# Designing a nanobody against a nucleoside triphosphate pyrophosphatase

The target is a nucleoside triphosphate pyrophosphatase from an unclassified Candidatus Dependentiae organism, or possibly one domain of it. The site combines strand surfaces with neighbouring loops that carry both acidic and basic side chains.

Target sequence: MENILYLGSKSQARRQLLKDAQIKFVLVGQDADESLCDLCETLCETVSKIALYKMEHVVLPDGHHEGEICFVLTADTLTQNRDGSLSGKPTDRAHAISMIKSARAGAVVGTAFCLDKKIFRAGKWTLERRIEKYVDASYELDIQDEWIDIYLEKSFGSVASGAVAIEGYGEQFLKTINGSHSAIVGLPMFELRVAMQEFGFFKF

Starting nanobody: QVQLVESGGGLVQPGRSLRLSCAASGYSISKAFLAWYRQAPGKQRELVASISGTGITFYADSVKGRFTISRDNGKNTVYLQMNSLKPEDTAVYYCNVGSPKYWGQGTQVTVSS

Numbering is sequential along each chain, with no antibody scheme applied. Every structure and outcome here is computed, and none is measured.

Initially, the binder's CDR2 lies against the target's strands: Thr54 hydrogen-bonds to target Asp136, with Ile56 and Phe58 near target Ser138. Binder Phe33 and Leu47 meet the target's Gln80–Gly84 stretch, while CDR3 reaches target Glu41. Each round modifies the best design so far, the incumbent, and is compared with it.

Round 1. T54H + F58W ranks higher than the starting design and becomes the incumbent. In CDR2, His54 keeps threonine's hydrogen bond to target Asp136 and also covers Val108, Ala137 and Ser138, plausibly because imidazole combines a donor with a broad face. Trp58 rests against target Arg82, whereas phenylalanine lay on Gly106–Val108 and Ser138. Binder Phe33 and Leu47 gain contact with target Asp83, though Lys101 loses its backbone bond there. Neither replacement can take sole credit.

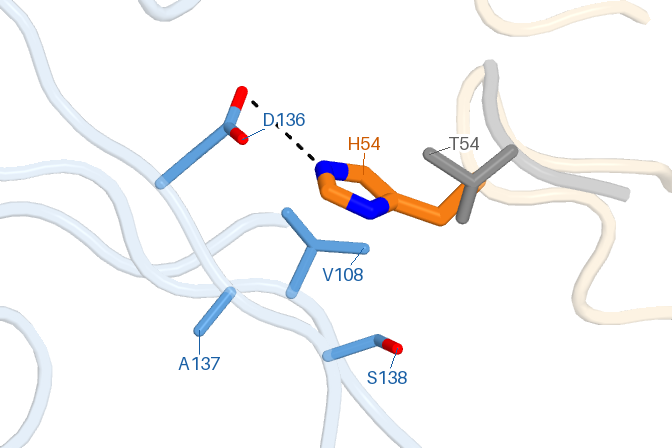
T54H beside target Val108, Asp136, Ala137 and Ser138, with the old binder overlaid on the new pose, old side chain gray, new orange and target residues blue. The close-ups each come from a single predicted structure, whose polar contacts are dashed; a bond that most other predictions lack is treated as absent in the text.

Round 2. S50R + G98Q + S99E scores far below the incumbent. Binder Ser50 and Ser99 hydrogen-bond to the backbone of target Arg82 and Glu41 respectively, and Gly98 grazes Asp83–Ser85. The variant cannot be placed reliably, so its contacts are unknown. Crowding and like-charge repulsion are both plausible.

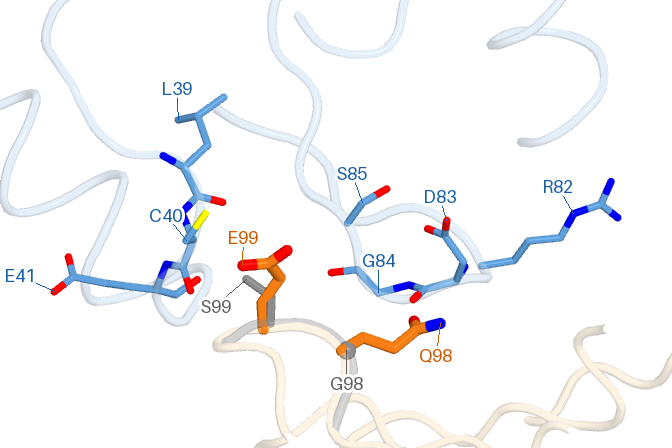
S99E and G98Q overlaid on the earlier pose, near target Leu39–Glu41 and Arg82–Ser85.

Round 3. With K31L + A32S + G98N, the modelled interaction gets much weaker and no dependable pose emerges. Lys31 and Ala32 in CDR1 have no consistent target contact in the incumbent, and Gly98 in CDR3 only brushes the target, so lost contacts do not explain the drop.

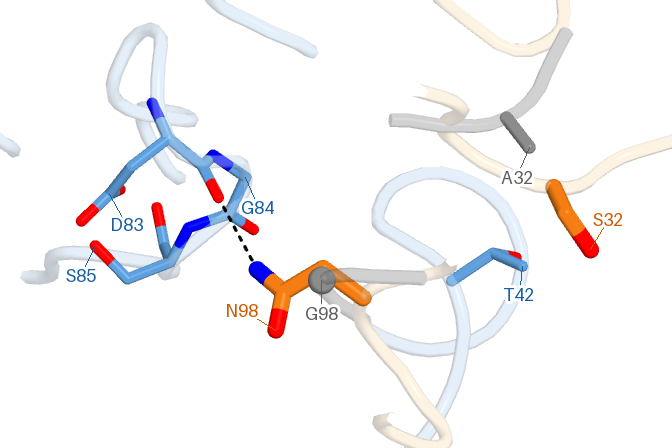
G98N and A32S with target Thr42 and Asp83–Ser85.

Round 4. I56T + G98N has a positive predicted effect, and both replacements are carried forward. Ile56 lay against target Gly106, Ala107 and Ser138; threonine keeps a branched shape and adds a hydroxyl that hydrogen-bonds to Ser138. Asn98 meets target Glu41 as the pose shifts. Binder Tyr27 now hydrogen-bonds to Glu41, and His54 to the backbone of target Asn178, while Ser99 and Pro100 give up interactions with the Glu41 loop. Since Asn98 is tolerated here, suspicion for round 3 moves toward the CDR1 replacements.

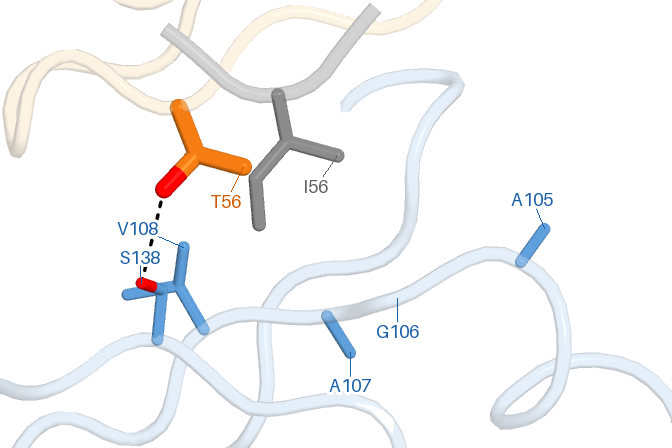
I56T beside target Ala105–Val108 and Ser138.

Round 5. Predicted affinity decreases sharply with S28T + K31L, leaving the binding position uncertain. In the incumbent, Ser28 has no stable target contact and Lys31 only skims target Thr42. Leu31 has now appeared in two large drops, although the contacts offer no clear reason.

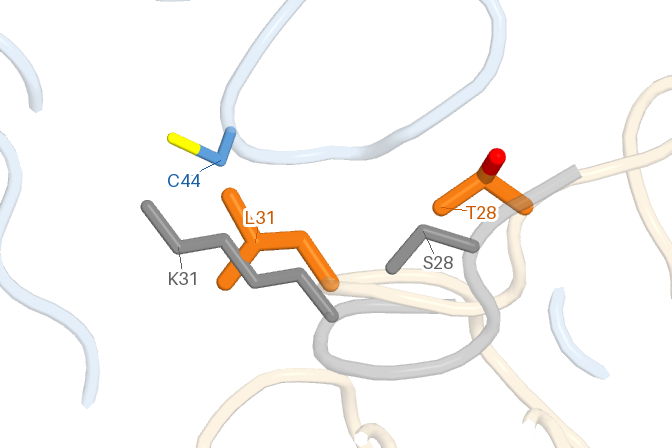
K31L and S28T with target Cys44.

Round 6. Y27G + A32L ranks much lower, without a trustworthy pose. Binder Tyr27 lies against target Glu41 and hydrogen-bonds to it, while glycine offers neither ring nor hydroxyl. Ala32 just reaches target Thr42, and leucine may be too bulky there. Either could be responsible.

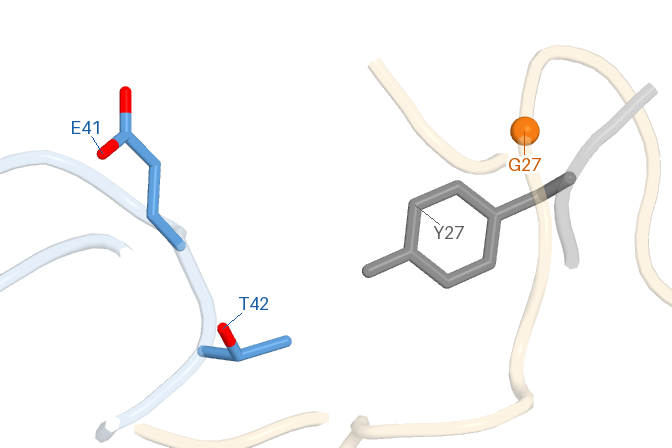
Y27G beside target Glu41 and Thr42.

Round 7. For K31L + A32S + G53A, the predicted effect is strongly negative and the placement is unresolved. Binder Lys31 and Ala32 are marginal neighbours of target Thr42, and Gly53 has no lasting contact. The CDR1 pair repeats from round 3, suggesting that this part of the loop matters indirectly, perhaps through its shape.

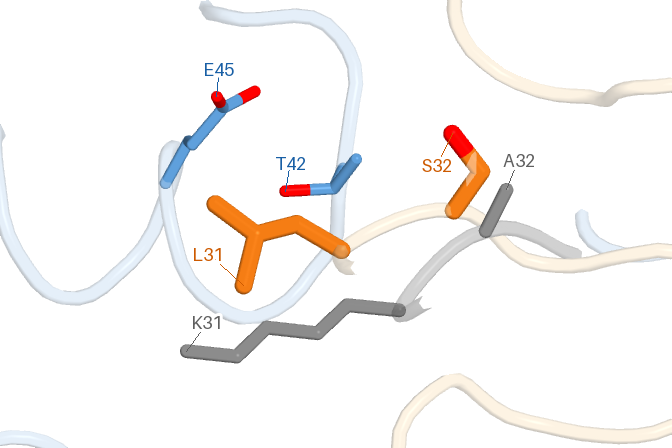
K31L and A32S with target Thr42 and Glu45.

Round 8. Y27W + K31V + S52D scores well below the incumbent and yields no credible complex. Tryptophan lacks the hydroxyl Tyr27 can offer target Glu41, and valine again strips the charge from binder position 31. Ser52 in CDR2 lightly touches target Gln80 and Val108, where a carboxylate could be costly to bury.

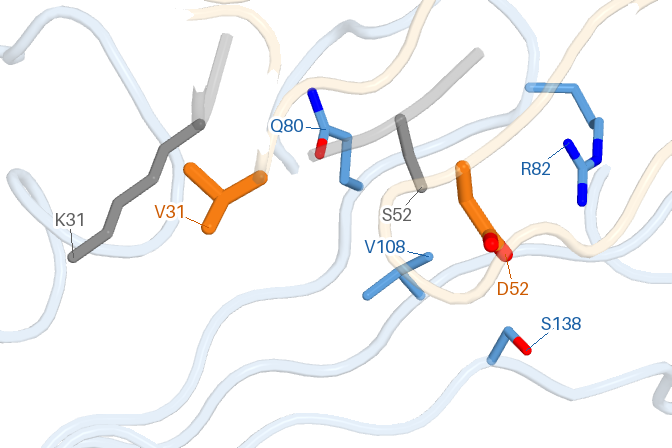
S52D and K31V with target Gln80, Arg82, Val108 and Ser138.

Round 9. The modelled interaction gets far weaker with F33I + K101L, and the pose is undetermined. Binder Phe33 spreads over target Gln80, Arg82, Asp83 and Gly84, a surface that branched isoleucine may cover poorly. Leu101 also removes a positive charge from the fringe of target Glu41.

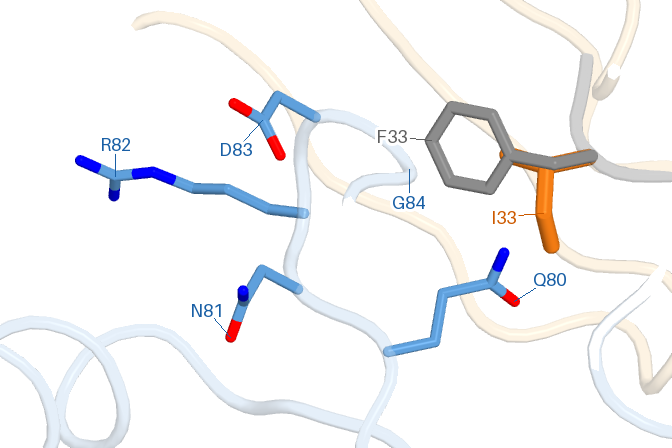
F33I overlaid on the earlier pose, beside target Gln80–Gly84.

Round 10. Y27F + F33Y ranks far lower, with no reliable placement. Both rings survive, but binder position 27 loses the hydroxyl suited to target Glu41, while position 33 gains one that may not fit against target Gln80–Gly84. Even conservative replacements can be costly together.

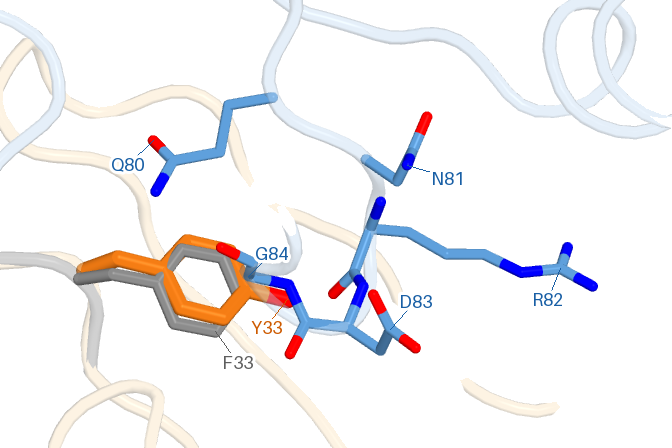
F33Y overlaid on the earlier pose, beside target Gln80–Gly84.

Round 11. Predicted affinity increases with S28T + G53A + P100N, which becomes the incumbent. None of these positions, one in each CDR, holds a consistent target contact before or after. Elsewhere, binder Trp58 gains target Ala105 and Ser99 gains Gly84, while Tyr27 stops resting against Glu41, though still hydrogen-bonded, and His54 leaves Val108. The contacts do not explain the gain directly; altered loop conformations might. That Thr28 and Ala53 are tolerated here further implicates Leu31 in rounds 5 and 7.

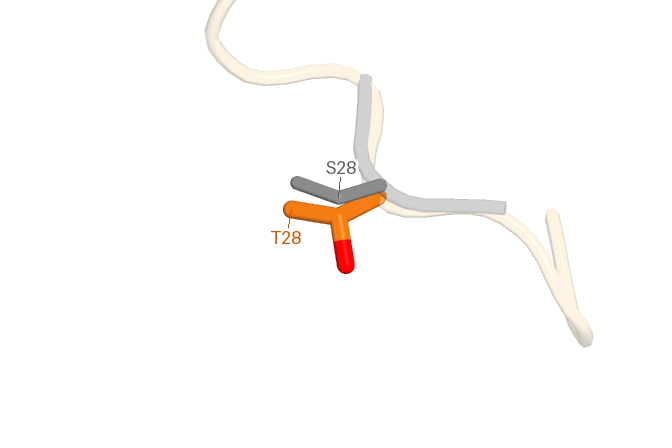
S28T, with no target residue close enough to draw.

Round 12. F33M + W58Y + Y59W has a large negative predicted effect, and its pose is unreliable. In the incumbent, Trp58 spans target Arg82 and Ala105–Val108, hydrogen-bonding to the backbone of Ala105 and Gly106. Tyrosine is smaller and positions its donor differently. Met33 sacrifices the ring on target Gln80–Gly84, and Trp59 enlarges a residue that only grazes Arg82.

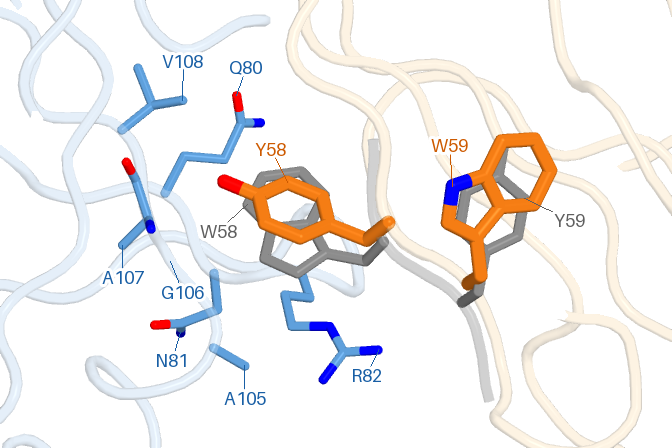
W58Y and Y59W with target Gln80–Arg82 and Ala105–Val108.

Round 13. F33Y + H54S + Y102R scores far below the incumbent, with no settled placement. Besides repeating Tyr33, it shortens binder His54, which links target Asp136 and the Asn178 backbone. It also removes Tyr102 in CDR3, which lies against target Glu41 and hydrogen-bonds to it. Arginine could in principle pair with that acid, but does not rescue this combination.

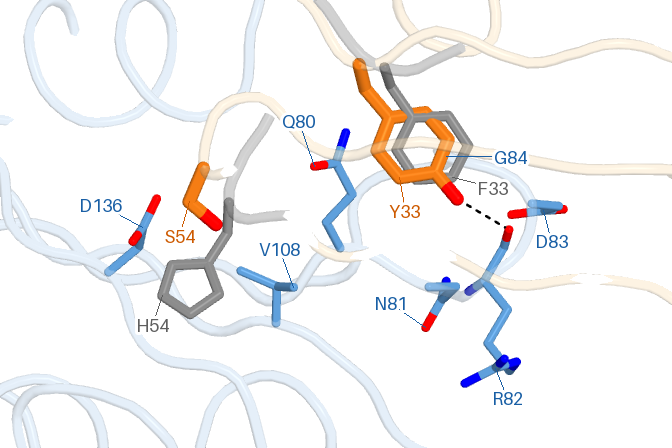
F33Y and H54S with target Gln80–Gly84, Val108 and Asp136.

Round 14. With A32L + W58I, predicted affinity decreases steeply and the docking is uncertain. Isoleucine has neither the broad ring nor the side-chain donor that Trp58 presents to target Ala105–Val108. Leu32, near target Thr42, also featured in round 6, so it may share the cost.

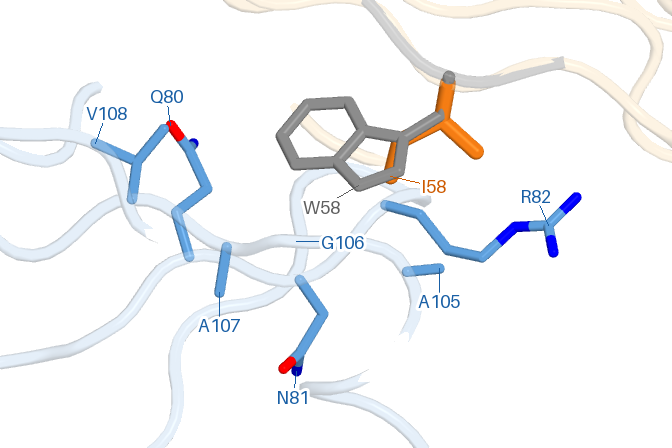
W58I overlaid on the earlier pose, with target Gln80–Arg82 and Ala105–Val108.

Round 15. S50E + N98R makes the modelled interaction much weaker, leaving no dependable pose. Binder Ser50 bonds to the backbone of target Arg82, and Asn98 sits against target Glu41. The new charges look complementary, yet these long side chains may not fit. With both arginine and glutamate at position 50 appearing in large drops, size seems a likelier problem than the sign of the charge.

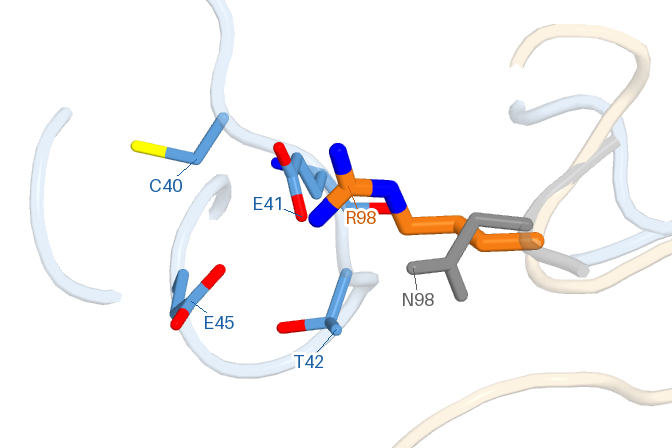
N98R overlaid on the earlier pose, with target Cys40–Thr42 and Glu45.

Round 16. H54G + W58F + N98V ranks much lower and cannot be positioned with confidence. Glycine removes the side chain that meets target Asp136 and Asn178, phenylalanine lacks a donor for the Ala105–Gly106 backbone, and valine puts a nonpolar group beside Glu41. Phe58 was workable in the starting design, so it need not be the main cause.

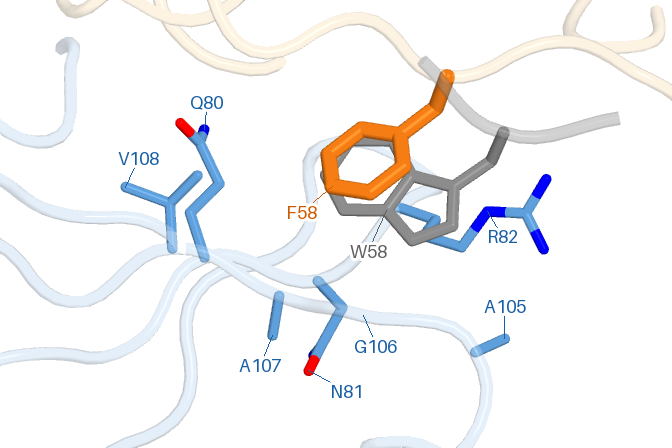
W58F with target Gln80–Arg82 and Ala105–Val108.

The best design comes from round 11 and carries S28T + G53A + T54H + I56T + F58W + G98N + P100N. It ranks far higher than the start, although its predicted interface is only moderately confident.

Final nanobody: QVQLVESGGGLVQPGRSLRLSCAASGYTISKAFLAWYRQAPGKQRELVASISAHGTTWYADSVKGRFTISRDNGKNTVYLQMNSLKPEDTAVYYCNVNSNKYWGQGTQVTVSS

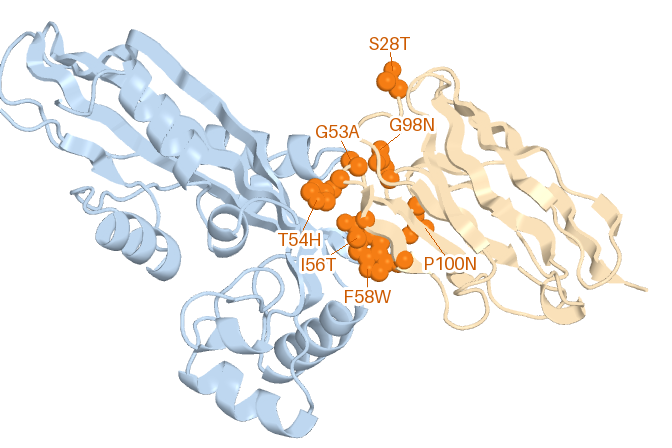
The whole final complex, with the target pale blue, the binder pale orange and side chains that differ from the start as orange spheres.

For this target, the predictions favor a CDR2 that combines ring surfaces with hydrogen bonding: His54 for target Asp136 and Asn178, a small hydroxyl at binder position 56 for target Ser138, and Trp58 across target Arg82 and Ala105–Val108. The target's Gln80–Ser85 stretch suits the binder's nonpolar Phe33 and Leu47, with compact Ser50 and Ser99 bonding to its backbone. Target Glu41 suits polar partners, with binder Tyr27 and Tyr102 supplying hydrogen bonds and Asn98 and Lys101 alongside.

The predictions discourage long charged residues at binder position 50, smaller side chains at 54 and 58, and replacing Tyr27 or Phe33. They also favor keeping Lys31 and Ala32, despite their slight contact. Because every round combines replacements, these preferences are inferences from recurring patterns, and no single position has been tested alone.